Editing a minibinder against ribosomal protein eL31

The target is large ribosomal subunit protein eL31 from an unclassified Candidatus Heimdallarchaeota archaeon: MSEDIKDLDSEIIDQRTVTISFSKPVYGDNVPRRKRTPHALKYLKNIIQRHWDVDNVIIDPEVNRAIWKRGIQYPPRKITVKIIKSEEDSVEVFLAD

The starting design is a 93-residue minibinder: SEEEEERILEFLKELLIRLVRKFINFSEGQLKEFERIAEEAKSIDELFDRGVAFVLDNAKNKDKNKFMDAVSDIAIVSDKEEELIELAREVLQ

A model of the two together, with the target as the first chain:
Amino acid sequence: MSEDIKDLDSEIIDQRTVTISFSKPVYGDNVPRRKRTPHALKYLKNIIQRHWDVDNVIIDPEVNRAIWKRGIQYPPRKITVKIIKSEEDSVEVFLAD
Amino acid sequence: SEEEEERILEFLKELLIRLVRKFINFSEGQLKEFERIAEEAKSIDELFDRGVAFVLDNAKNKDKNKFMDAVSDIAIVSDKEEELIELAREVLQ
């Protein structure tokens, strides 16, 4: 029974909500304005890879939409996401409510 | 320069259309609309802003991740023509 429950929830074993700031690494690190939004996305993926020790970070389209909402020059200053371990070397990243 | 930026813009239009064809399963009508958006763009910023919005609004979720990864990498090098050309070759393979 517990192994069956584990199979049903194997993609959602570990989940955490975090707020990631782009103020310093994107707005403050002398990133050219035209490149801020793609840098924010890259920073988001890199920091999650490092902290969750995974190679594969799957960004939900709504997270991409939130980051790109104001175009290539103006990512949000921060974003709050829910990170869900989906497989041994993968996490999925969703907007937190 | 303005001449270099125009050359890069025209290259990026073709590149983004090829990326959509590679990664996104658009209908013929959706592809033609994306091509129109790309051709009408007057600046690199406009091209990315409108092109990315169209894909995010209209593509199936399963197709978006690889496209968004490629577009982000391309945008980062979009002011360096030589690096852009090399990256384009890699992402289109």

The site combines the target's nonpolar Pro38, Pro61, Trp68 and Ile72 with its positively charged Arg34, Lys35, Lys42, Lys45 and Arg65. The binder meets it mainly through helices 3 and 4. All structures and outcomes here come from computational prediction, with nothing measured.

The first mutant carries Asp45Asn in helix 3 and Asp69Arg in helix 4, and our screen predicts weaker binding. Asn45 gives up a salt bridge to target Arg34 and a hydrogen bond to target Gln73, while Arg69 puts a positive charge beside target Lys45, a former salt bridge partner. Either could hurt.

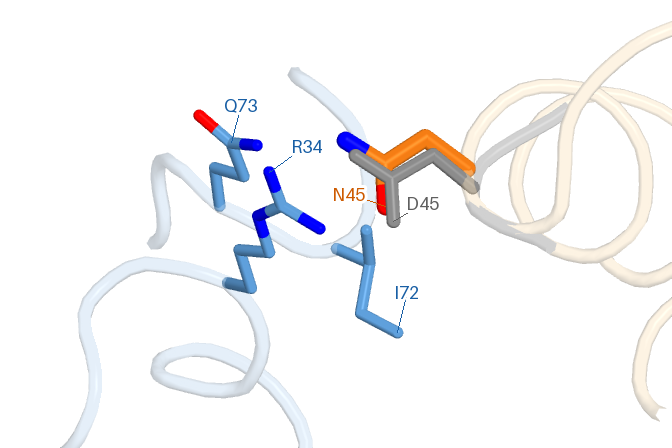
Asp45Asn near target Arg34, Ile72 and Gln73, with the old side chain gray, the new one orange and target residues blue. Here and below, any dashes link polar atoms that lie close in one sampled model; the discussion ignores those that don't recur across predictions.

With Ile76Val in helix 4 and Asp79Lys in the following loop, the binder likely ranks far below the starting design. The smaller valine trades target His39 for Lys42, and the charge reversal removes a salt bridge to target Lys35.

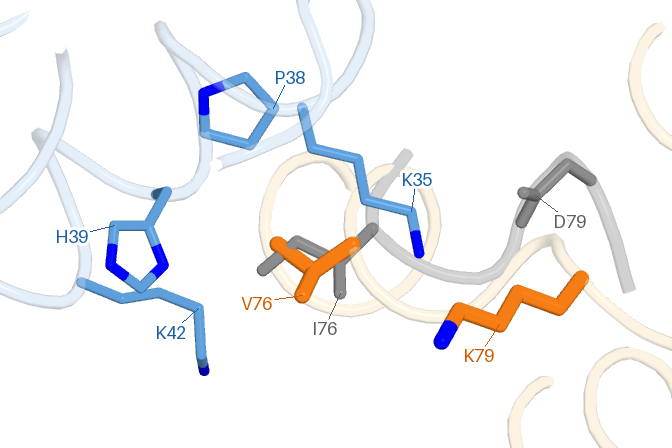
Ile76Val and Asp79Lys near target Lys35, Pro38, His39 and Lys42.

If Ile76His is made alone, the binder is expected to bind less well. Histidine still lies against target Pro38 and His39, but the backbone hydrogen bond to target Lys35 disappears. A flat, polar ring probably fits here less well than isoleucine.

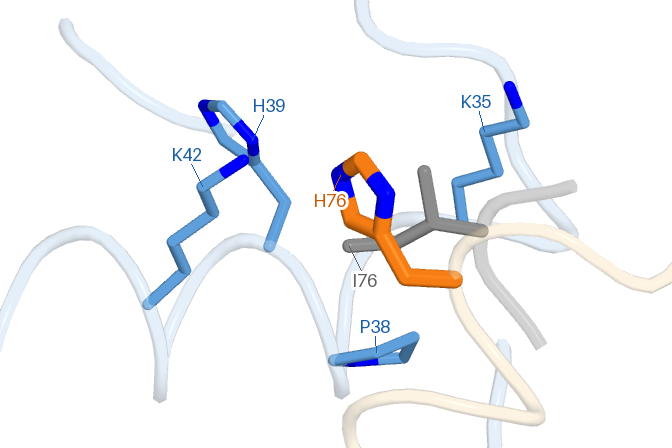
Ile76His near target Lys35, Pro38, His39 and Lys42.

Glu40Asn in helix 2 together with Asn65Asp in helix 4 is predicted to strengthen binding. Position 40 stays clear of the target. Where Asn65 only grazed it, Asp65 forms a salt bridge with target Lys45, rests on Ile58 and hydrogen bonds to the Ile59 backbone. That is the likelier cause, though it is not isolated. Both edits enter the best design so far.

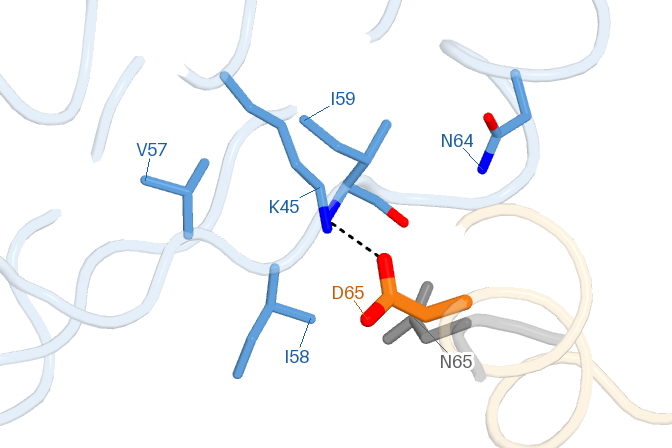
Asn65Asp near target Lys45, Ile58, Ile59 and Asn64.

With Glu5His, Leu56Phe and Ile76Leu, the binder likely falls far below the best design so far. In helix 1, His5 loses the salt bridge to target Arg34. Phe56 in helix 3 adds contact with target Pro61, and Leu76 with target Lys35, so touching more residues does not ensure a better prediction.

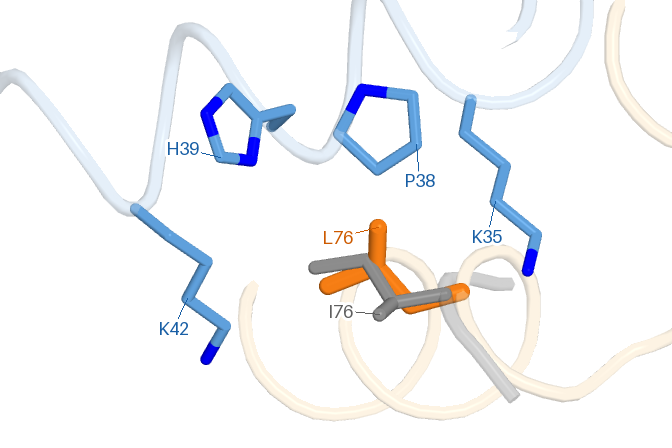
Ile76Leu near target Lys35, Pro38, His39 and Lys42.

If Asp45Phe, Leu56Lys and Asp57Leu are all made in helix 3, much poorer binding is expected. The model cannot place this mutant reliably, so its contacts are unknown. Removing the acids that paired with target Arg34 and Arg65, while adding a lysine, plausibly suits this basic surface badly.

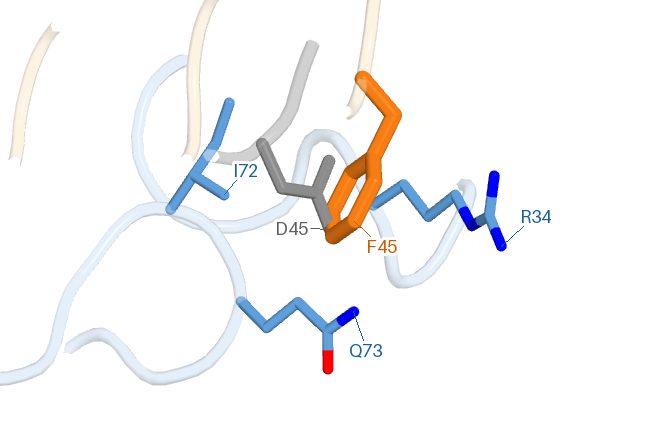
Asp45Phe near target Arg34, Ile72 and Gln73.

Our screen predicts that Leu56Gln alone weakens binding. Glutamine keeps leucine's contacts with target Arg65 but leaves target Asn64. Binder Phe48 and Asp65 lose contacts too, suggesting that the nonpolar leucine helps seat the wider interface.

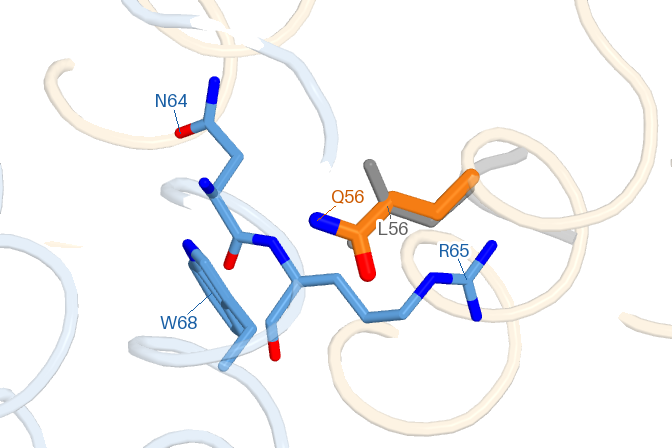
Leu56Gln near target Asn64, Arg65 and Trp68.

With Asp65Asn, Asp69Ser and Ser72Ala in helix 4, the binder likely ranks below the best design so far. Both salt bridges to target Lys45 go, leaving a hydrogen bond from Ser69, while Ala72 stays on target Pro38. That lysine may need an acidic partner nearby.

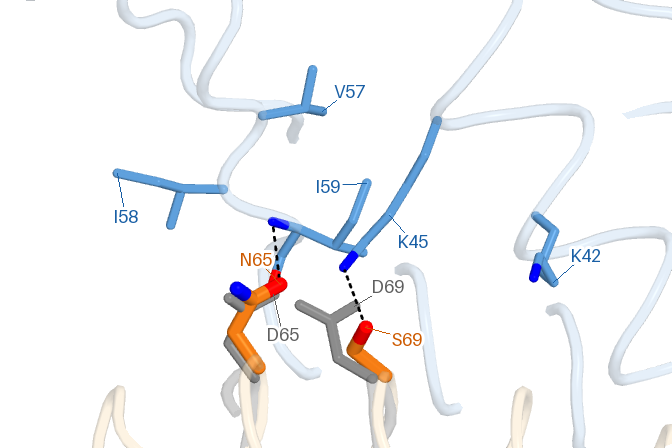
Asp65Asn and Asp69Ser near target Lys42, Lys45, Ile58 and Ile59.

If only Asp69Asn is made, the binder is expected to bind worse. The salt bridge to target Lys45 becomes a hydrogen bond, and binder Asp65 slips off target Ile58. The cost could come from either the missing charge or the amide's fit.

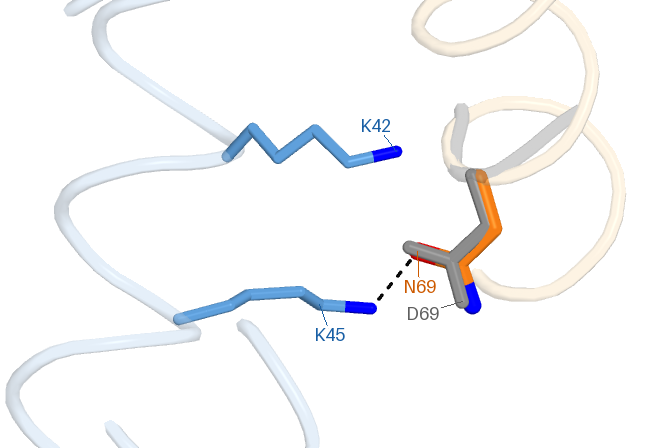
Asp69Asn near target Lys42 and Lys45.

Val52Gly, in helix 3, is predicted to weaken binding greatly. Valine lies against target Trp68, and glycine has no side chain to take its place. Lost nonpolar packing is the likely reason, perhaps compounded by glycine's tendency to loosen a helix.

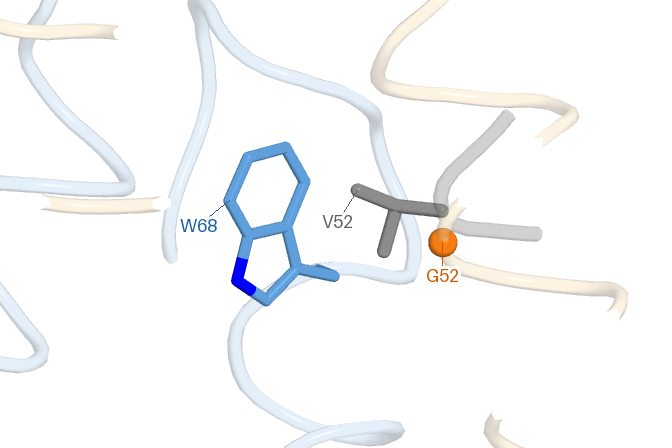
Val52Gly near target Trp68.

With Asn40Glu and Asp69Ser, the binder likely ranks alongside the best design so far, which is retained. Position 40 remains out of contact, and Ser69 only brushes target Lys45. The salt bridge from position 69 thus seems dispensable with Asp65 present, so charge alone probably does not explain the asparagine result.

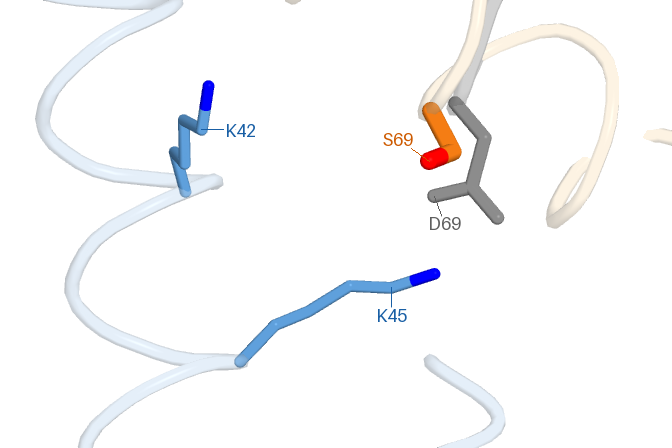
Asp69Ser near target Lys42 and Lys45.

If Phe48Met, Val52Ile and Asp65Glu are made, binding is expected to be far worse. In helix 3, Met48 keeps target Ile72 but loses Trp68, which Ile52 still touches. The longer Glu65 misses both target Lys45 and the Ile59 backbone. Conservative edits can evidently disturb geometry, although no single one can be blamed.

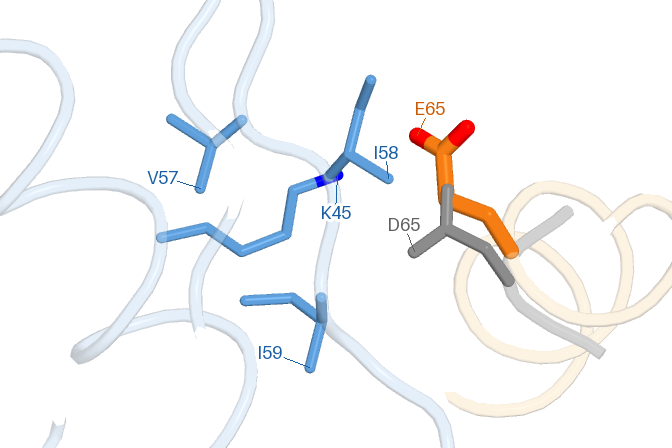
Asp65Glu near target Lys45, Ile58 and Ile59.

Our screen predicts stronger binding for Asp49Asn in helix 3. Both side chains lie against target Gly71 and hydrogen bond to the Ile72 backbone, so the contacts do not explain the gain. A neutral amide may be easier to bury there. The edit joins the best design so far.

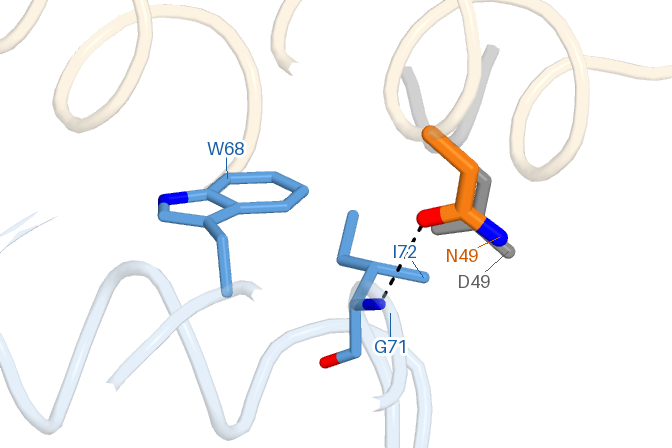
Asp49Asn near target Trp68, Gly71 and Ile72.

With Asp45Thr, Asp65Leu and Asp73Arg, the binder likely ranks level with the best design so far, and the edits are not kept. Salt bridges to target Arg34, Lys45 and Lys42 all vanish, while Leu65 settles on target Pro61. That nonpolar contact may compensate, but the tie is largely unexplained.

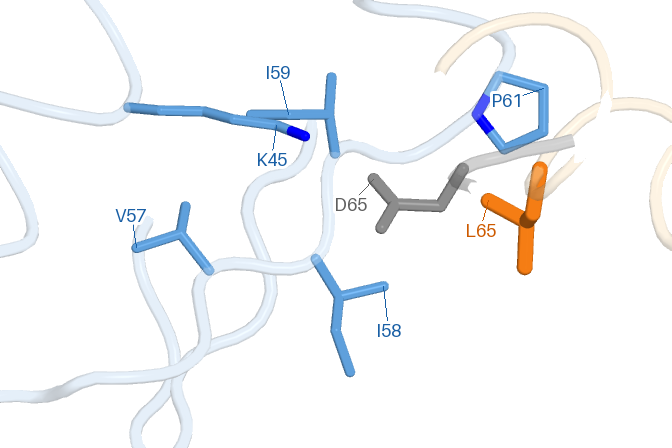
Asp65Leu near target Lys45, Ile58, Ile59 and Pro61.

If Asp65Asn, Ser72Ala and Ile76Val are made, the binder is expected to bind less well. Asn65 loses its hold on target Lys45, Ile58 and Ile59, and Ala72 keeps target Pro38 but leaves Lys42. Val76 preserves isoleucine's contacts, which points tentatively to the other edits.

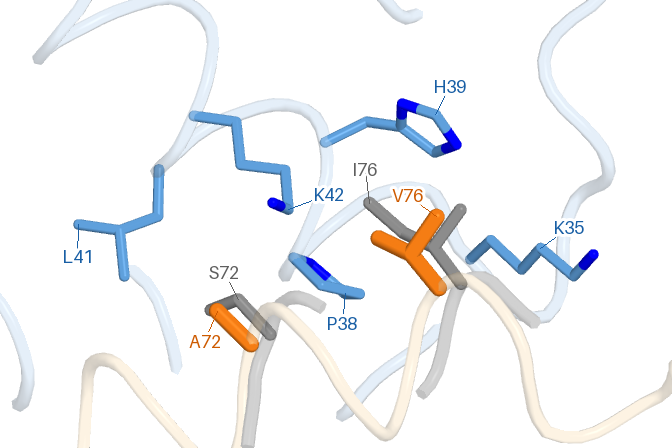
Ile76Val and Ser72Ala near target Lys35, Pro38, His39 and Lys42.

Val20Ala with Asp69Ser is predicted to leave binding about unchanged, and neither is adopted. Position 20, in helix 1, has no lasting contact with the target. Serine again gives up the salt bridge to target Lys45 at little apparent cost.

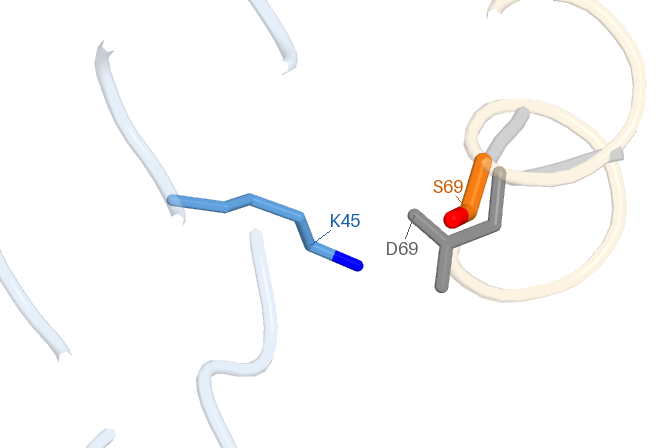
Asp69Ser near target Lys45.

With Asp45Arg, Lys64Met and Asp69Ser, the binder likely ranks above the best design so far. Arg45 and Ser69 give up their salt bridges and only skim the target. Met64, in helix 4, keeps lysine's contact with target Pro61 without bringing a positive charge near target Arg65. Binder Leu56 also reaches target Trp68, and binder Lys62 pairs with target Glu92. Relieved repulsion is a plausible cause, but no edit is isolated. All three are carried forward.

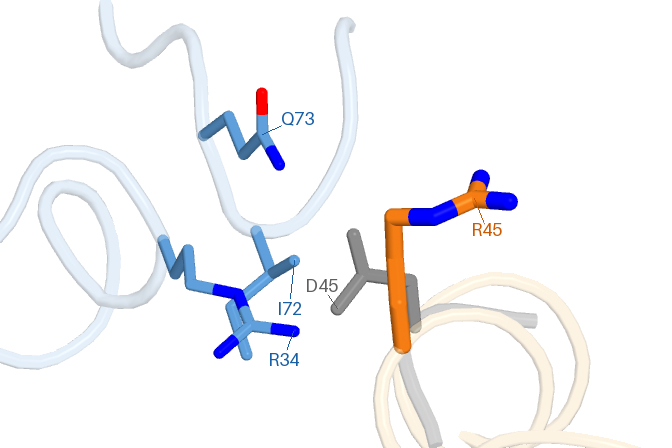
Asp45Arg near target Arg34, Ile72 and Gln73.

If Lys60Glu, Val71Tyr and Asp79Ser are made, much weaker binding is expected. Loop position 60 stays off the target, and Tyr71 in helix 4 gains packing on target Trp68. Ser79 reduces the salt bridge with target Lys35 to a hydrogen bond, and binder Lys62 parts from target Glu92. The lost ion pairs or the bulky tyrosine could be responsible.

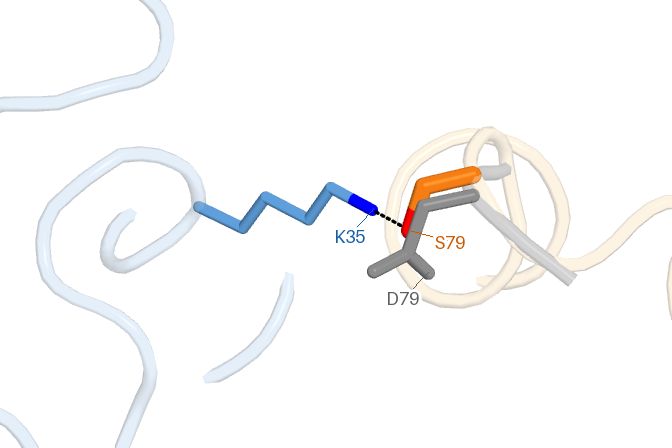
Asp79Ser near target Lys35.

In our screen, Met64Gln with Ser72Asp is predicted to weaken binding. Gln64 stays on target Pro61, and Asp72 adds contact with target Leu41 and a hydrogen bond to target Trp68. However, the salt bridges from binder Lys62 and Asp65 are lost. A charge beside target Pro38 and Leu41 may be costly to bury.

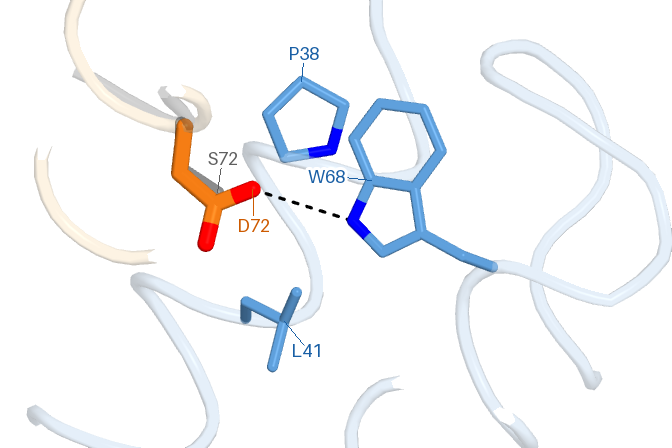
Ser72Asp near target Pro38, Leu41 and Trp68.

The best design overall carries Glu40Asn, Asp45Arg, Asp49Asn, Lys64Met, Asn65Asp and Asp69Ser. It is predicted, with a confidently modelled interface, to bind far better than the starting design: SEEEEERILEFLKELLIRLVRKFINFSEGQLKEFERIAENAKSIRELFNRGVAFVLDNAKNKDMDKFMSAVSDIAIVSDKEEELIELAREVLQ

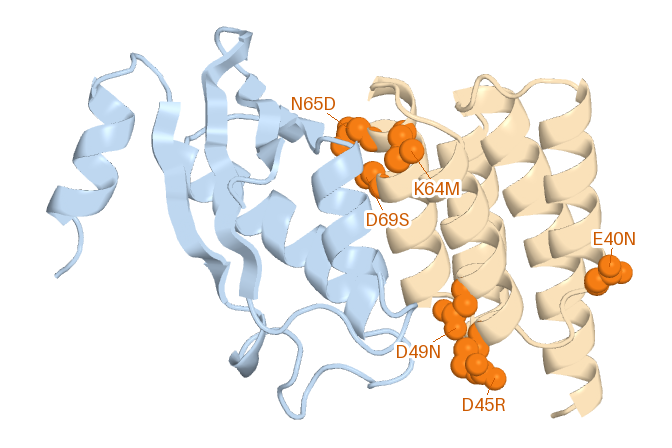
The final complex, with the target pale blue, the binder pale orange and side chains that differ from the start as orange spheres.

The predictions favor a nonpolar center, with binder Val52, Leu56 and Met68 around target Trp68, Phe48 on target Ile72, and Ile76 against target Pro38 and His39. They favor neutral Asn49 at the target's Ile72 backbone and, less certainly, Met64 on target Pro61 and a small, uncharged residue at binder position 72.

Charge seems to help selectively. The best design pairs Asp65 with target Lys45, Asp73 with target Lys42, Asp79 with target Lys35 and Lys62 with target Glu92. Both mutants that replace Asp79 fare far worse in prediction, though each has other edits, whereas one mutant lacking Asp65 and Asp73 holds level. The acids at binder positions 45 and 69 appear optional. The clearest things to avoid in the binder are glycine at 52, glutamine at 56, histidine at 76 and asparagine at 69, each predicted to weaken binding on its own.